The target was adenosylcobinamide kinase/adenosylcobinamide-phosphate guanylyltransferase from Oscillospiraceae.

Target sequence: MILLIGGAFQGKTALALEKLNGSPTWILGEETAWQGEGQIVSHLERFIRREMEAGRDPKEEVKALLERSDPRVVIADEIGCGLVPIDPFERAWREETGRILCALAREAEAVVRVHCGFPQAIKGEWR

Starting minibinder sequence: MTEVERKLIKASTAFHLYGLMTLKEYAAELRKLAKEAKDPRLKRNILDAAEYYGAGNSGPSPD

Predicted structure:
């Protein structure tokens, strides 16, 4: 599993689609829900938010999502940077997302940060 | 890695990870880097990001 991270609007999904060219791809978390199987799980930070809003444990829900979808690529915005929000929920969401992404990064084959479409390998190599 | 790519990573890291720039400052830096970019695809990506952040957007991406 490859983890793609970076700030908002950095072209992470487009890069993932390019790298998987020549293979069937199904993207969970775009206009469709995070249901079923997919080679790409997109917007993991939004999935985490939705699960927290529903009162569920985001760590367990992410684990279940990745087990059922078995993706090649997981995409998330890095939302733990910049100004700390005042709203307690917004703070909890940032903290949970950061912790979950760290746990995934430890297990990932590679971690790539994307800067306006340009990939920076943080861990491993995405071949 | 080209000089533009190095500057891009530095600016993007400063803005997204360290909060060292405002949206306005970041958009301006991106426009400057776009003028230096020779690769048309990189140039377009930088300009698109500059427009997004120059419009005041900073939330999670729709991509």

All structures and binding outcomes described here are computational predictions, and none was measured.

The first variant carried Y26F, in helix 2 of the binder, and its predicted affinity was about the same as that of the starting design. Tyr26 had only grazed the target's Gln10, and Phe26 made no consistent contact, suggesting that the hydroxyl contributed little. The starting design remained the parent sequence, on which further mutations were built.

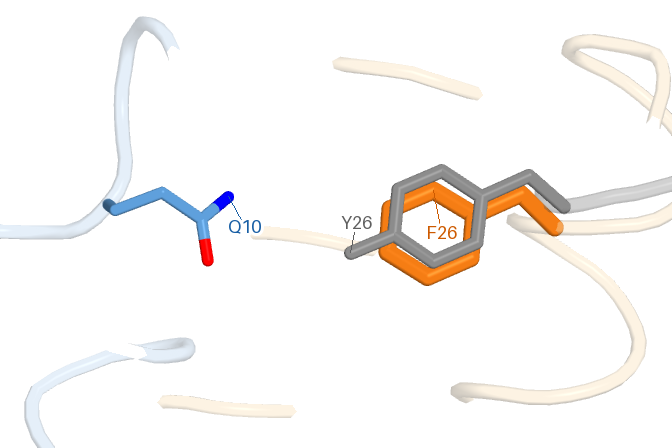
Y26F near the target's Gln10, with the old side chain in gray, the new one in orange and target residues in blue. Here and below, any dashes link polar atoms that lie close in one sampled model; only those that persist from model to model count as bonds in the text.

Combining I46E in helix 3 with P60F in the C-terminal loop gave a predicted loss. Ile46 had lightly touched the target's Cys116, and Pro60 had rested against its Trp93. The variant could not be placed reliably on the target, so it was unclear whether the new charge or the larger ring was responsible. Neither was kept.

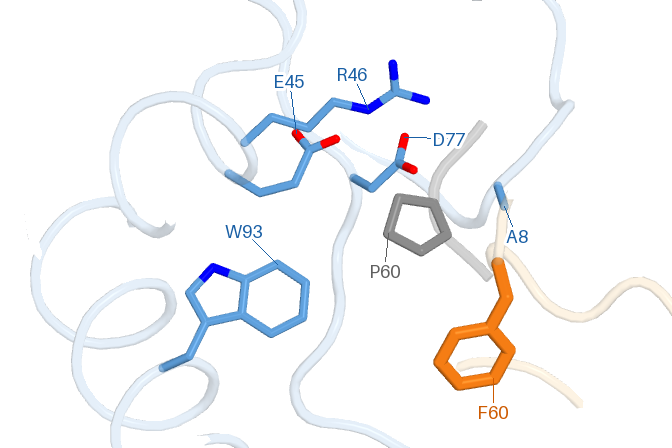
P60F, with the variant overlaid on the earlier pose, among target residues Ala8, Glu45, Arg46, Asp77 and Trp93.

T13N, in helix 1, was predicted to be tolerated, with no real gain. Thr13 had brushed the target's His115, while Asn13 also reached its Arg113 and Gln120, though just as faintly. Exchanging these small polar side chains apparently created nothing substantial, and the parent sequence was unchanged.

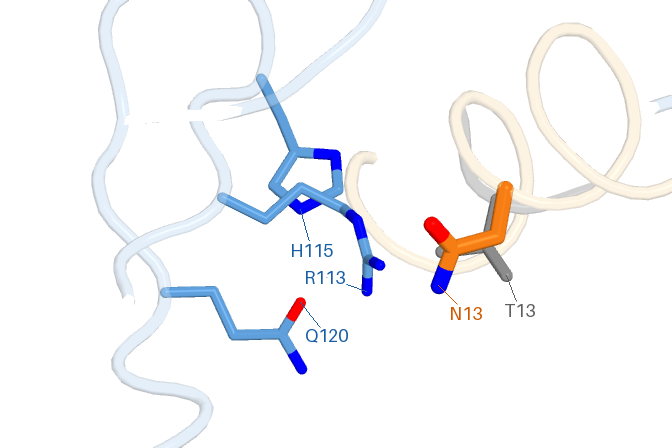
T13N beside the target's Arg113, His115 and Gln120.

A variant with H16Y in helix 1 and N45M in helix 3 scored below the parent sequence and was dropped. His16 had lain against the target's Gly7 and hydrogen-bonded to its Gln10, while Asn45 had hydrogen-bonded to the backbone of target Cys116. Tyrosine is longer than histidine, and methionine lacks asparagine's amide, so either could have disrupted a bond, but there was no dependable model in which to check.

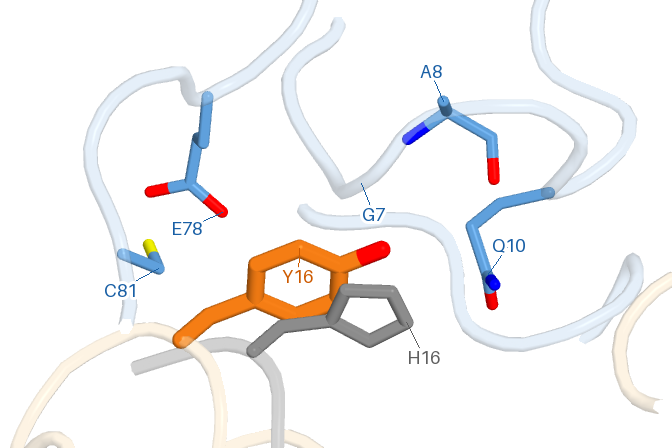
H16Y with target residues Gly7, Ala8, Gln10, Glu78 and Cys81.

With R41K in helix 3 and P60S in the loop, predicted affinity was higher. Lys41 preserved the salt bridge that Arg41 had formed with the target's Glu18. Ser60 gave up proline's contact with target Trp93 and found no lasting partner, so the contacts did not explain the gain. Removing proline may have let the loop relax, although neither mutation was tested alone. This variant became the parent sequence.

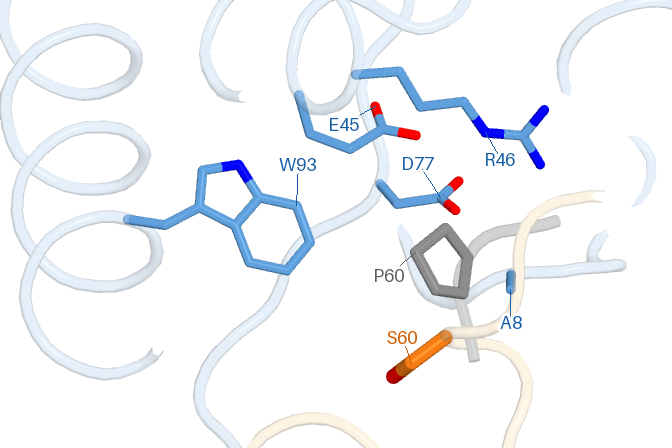
P60S near the target's Ala8, Glu45, Arg46, Asp77 and Trp93.

E5D and I9L, both in helix 1, were together predicted to be severely damaging and were discarded. Glu5 had leaned on the target's Phe118, and Ile9 on its His115, Phe118 and Gln120, all in strands. The variant's position on the target was uncertain. Aspartate shortens the side chain and leucine moves its branch point, so even these conservative changes may have spoiled a close fit.

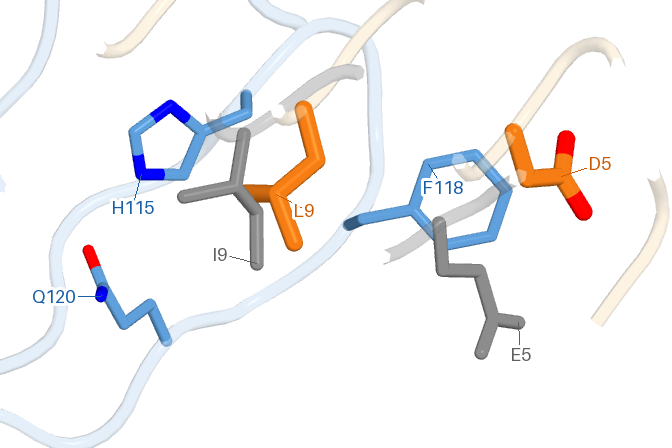
I9L and E5D opposite target residues His115, Phe118 and Gln120.

The loop mutations S58K and S61R brought a predicted gain. Position 58 had no persistent contact before or after, and position 61 traded a glancing contact with the target's Arg46 for one with its Arg94. Between them, the binder's Ser60 gained a hydrogen bond to target Asp77 and packing against target Ile79. The benefit may therefore have come from repositioning the loop. Both mutations joined the parent sequence.

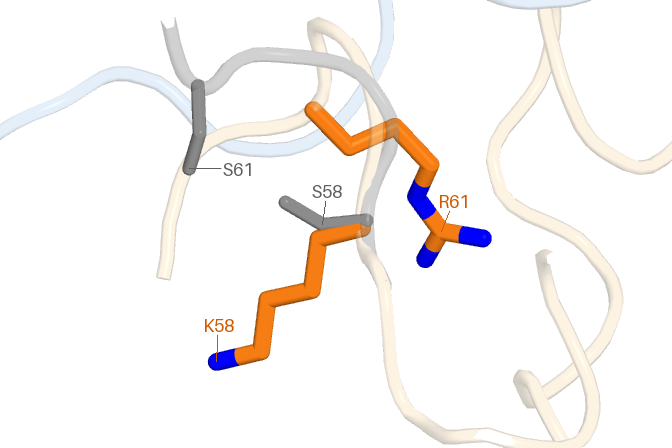
S61R and S58K, with the old binder overlaid on the new pose and no target residue near enough to draw.

Lengthening an acidic side chain in helix 3 with D48E left predicted affinity essentially level. Asp48 and Glu48 both only skimmed the target's Phe9, so the extra methylene seemed to reach nothing useful. The mutation was not adopted.

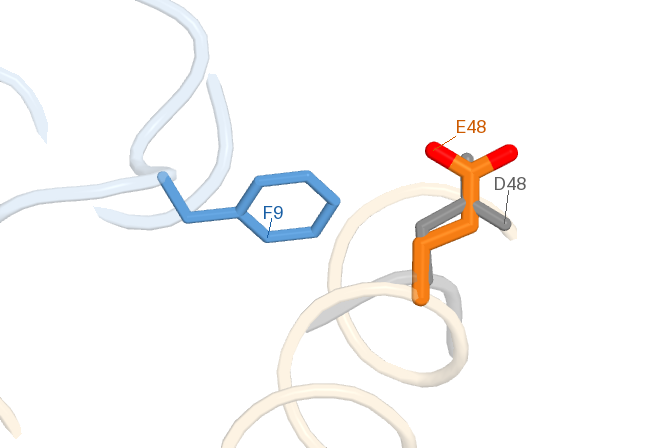
D48E next to the target's Phe9.

L42Y in helix 3, paired with S60Y in the loop, was expected to hurt. Leu42 had been marginally in touch with the target's Cys116 and Phe118, whereas Tyr42 settled against Phe118. Tyr60 retained serine's target partners, Asp77 and Ile79, added Ala8 and Trp93, and made new hydrogen bonds to Glu45 and, through its own backbone, Arg94. These richer contacts did not account for the loss, a reminder that touching more of a target need not improve a design. The pair was rejected.

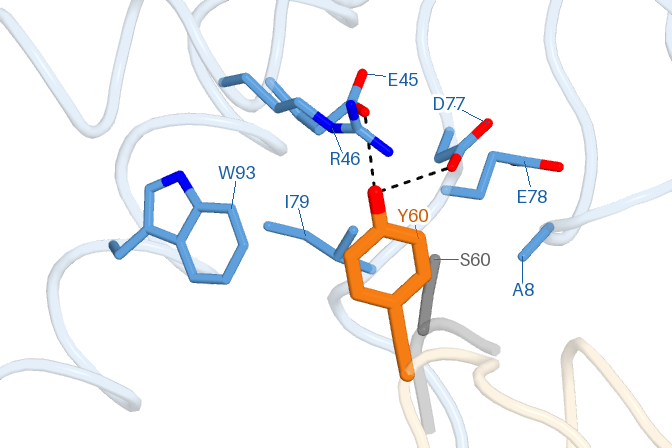
S60Y among target residues including Ala8, Glu45, Asp77, Ile79 and Trp93.

The variant carrying L30F in helix 2 and R61K in the loop scored far below the parent sequence. Phe30 pressed on the target's Cys116, which Leu30 had scarcely reached, and position 61 moved its faint contact from target Arg94 to Ile79. The binder's Ile46 and Pro62 gained packing, but Leu17 lost its contact with target Arg113, and Ser60 with target Ile79. The bulkier ring or a rearranged loop may have unsettled the fit, and neither mutation was retained.

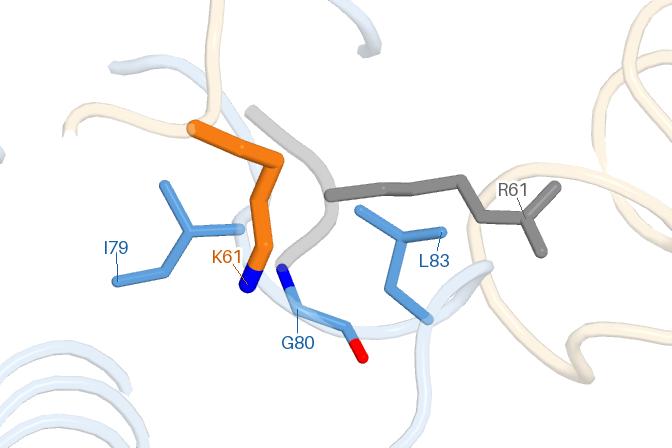
R61K, with the old binder superimposed on the new pose, near the target's Ile79, Gly80 and Leu83.

L17W in helix 1 and Y52L in helix 3 produced a large predicted loss and were set aside. Leu17 had nestled against the target's Glu78, Cys81 and Arg113. Trp17 exchanged Arg113 for target Gly6 and Gly7, while Leu52 kept little of tyrosine's packing with target Phe9. The binder shifted, and despite some new contacts, its His16 left target Gly7 and its Asn45 left target Cys116. Tryptophan may have been too large for the original arrangement.

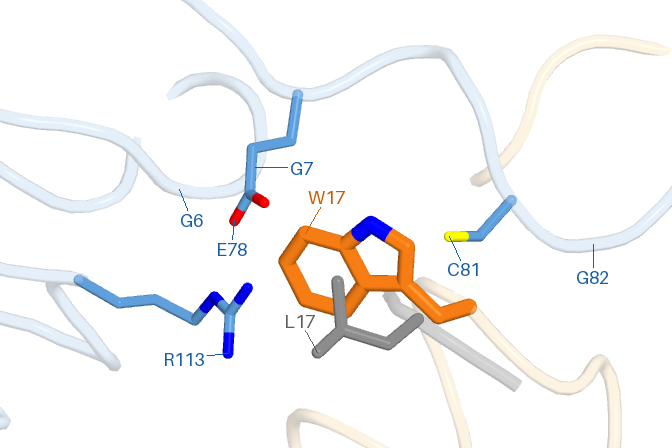
L17W with the target's Gly6, Gly7, Glu78, Cys81, Gly82 and Arg113.

When Y52L was combined with the loop mutation G59N, predicted affinity was much lower. This time Leu52 stayed against the target's Phe9. Asn59 lost glycine's slight contact with target Ala8, and the neighboring Ser60 came away from target Asp77 and Ile79. Glycine permits unusual backbone angles, so replacing it may have distorted the loop, though losing the ring at position 52 could also have mattered. The parent sequence stood.

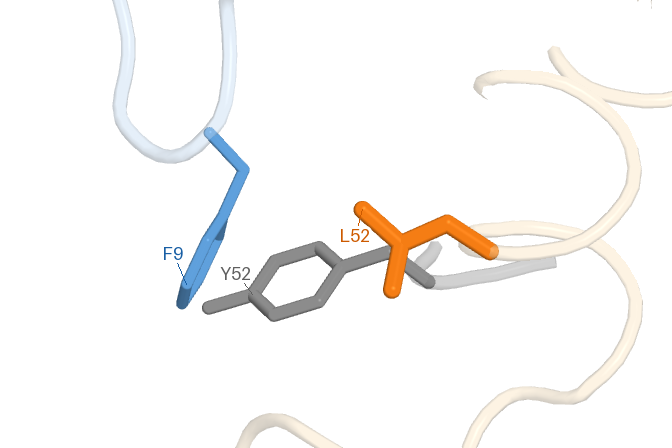
Y52L beside target residue Phe9.

N45S with Y52F, both in helix 3, was predicted to be damaging and was not carried forward. Phe52 maintained tyrosine's packing with the target's Phe9. Ser45, however, hardly reached target Cys116 and lacked asparagine's hydrogen bond to its backbone. That missing bond was the likelier cause, although a role for the tyrosine hydroxyl could not be excluded.

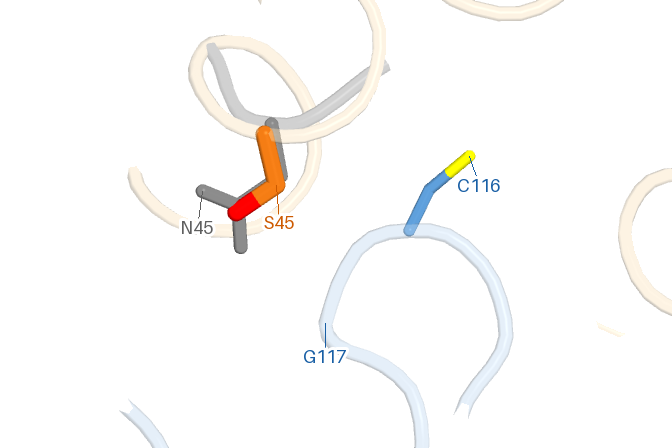
N45S near the target's Cys116 and Gly117.

The helix 1 pair E5L and L17F was expected to hurt greatly. Leu5 met the target's Phe118 as Glu5 had, and Phe17 kept leucine's partners while adding target Gly6. However, the binder's Leu8 lost its packing with target His115, as did Ile9 with target Gln120. Extra bulk at position 17 might have nudged the helix along the strands, but its effect was not isolated. Both mutations were dropped.

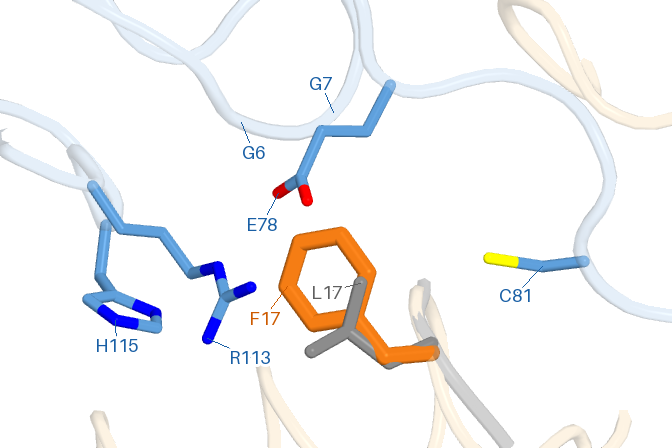
L17F among target residues Gly6, Gly7, Glu78, Cys81, Arg113 and His115.

Also in helix 1, E5I with L8Y scored far below the parent sequence, which was retained. Glu5 had contacted the target's Phe118, and Leu8 had fitted against its His115 and Cys116. No trustworthy complex emerged, so crowding by tyrosine and a poor helical fit for the branched isoleucine remained only possibilities.

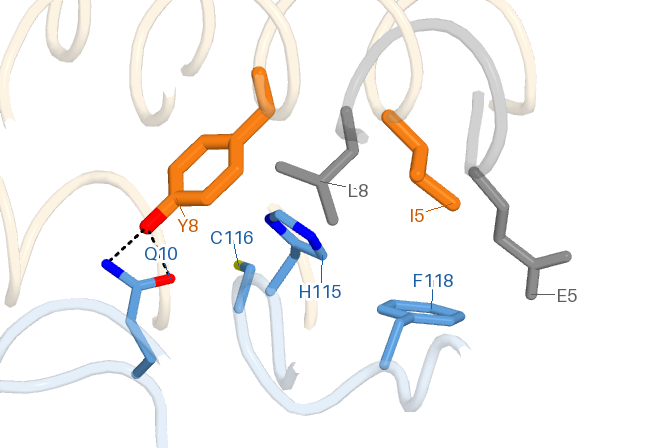
L8Y and E5I with the target's Gln10, His115, Cys116 and Phe118.

A49N, in helix 3, yielded a large predicted gain. Ala49 had only just reached the target's Phe9 and Cys116. Asn49 hydrogen-bonded to the Phe9 backbone and to target Gln10, and sat against Cys116, as the binder's Ile46 now did too. An amide can both donate and accept hydrogen bonds, which probably suited polar groups that alanine's methyl could not satisfy. This apparently outweighed the loss of Leu17's contact with target Cys81 and Ser60's bond to target Asp77, and the mutation was kept.

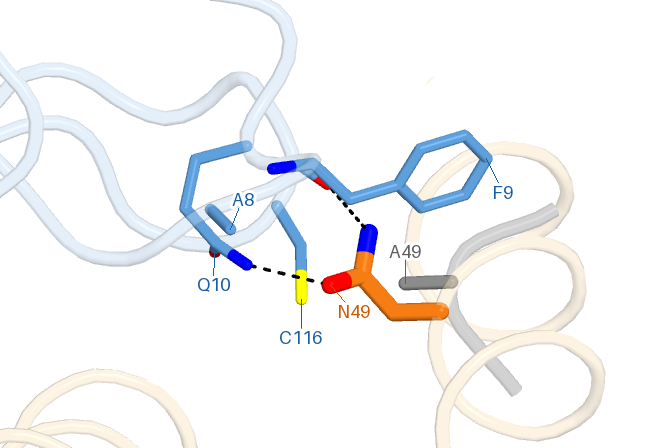
A49N with target residues Ala8, Phe9, Gln10 and Cys116.

That variant was the best overall. It carried R41K, A49N, S58K, P60S and S61R, had a confidently modelled interface, and stood far above the starting design in predicted affinity.

Final sequence: MTEVERKLIKASTAFHLYGLMTLKEYAAELRKLAKEAKDPKLKRNILDNAEYYGAGNKGSRPD

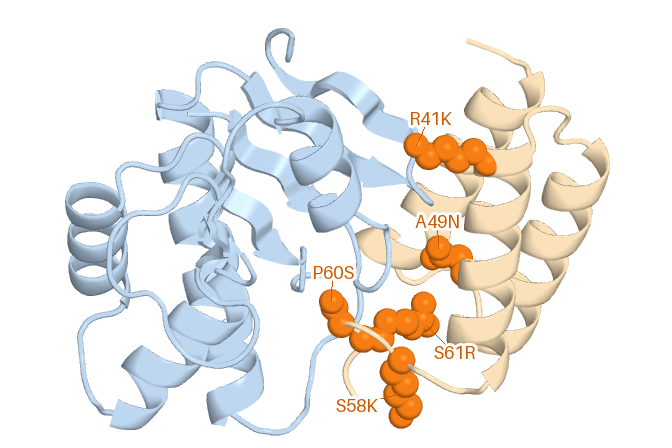
The whole final complex, with the target in pale blue, the binder in pale orange and side chains that differ from the start as orange spheres.

The predictions favored a binder whose helix 1 fitted closely over the target's His115, Cys116, Phe118 and Gln120, using Met1, Glu5, the aliphatic Leu8 and Ile9, and a hydrogen bond from Ser12. Farther along, His16 bonded to target Gln10, and the medium-sized Leu17 met target Glu78 and Arg113.

On helix 3, they favored amides: Asn45 for the backbone of target Cys116 and, most clearly, Asn49 for the target's Phe9 backbone and Gln10. Around these, the aromatic Tyr52 covered Phe9, Tyr53 bonded to the backbone of target Ala8, and a positive charge at position 41 paired with target Glu18. The binder's loop fared best with the small Gly59 and Ser60 between Lys58 and Arg61.

The predictions disfavored variants that put larger aromatic side chains at binder positions 8, 16, 17, 30, 42 or 60, placed an acid at position 46, or replaced Glu5, Ile9, Asn45, Tyr52 or Gly59. All of those mutations came in pairs, so each warning is tentative. The firmest lesson was to preserve the existing fit and add a modest polar side chain where hydrogen-bonding groups on the target lay within reach.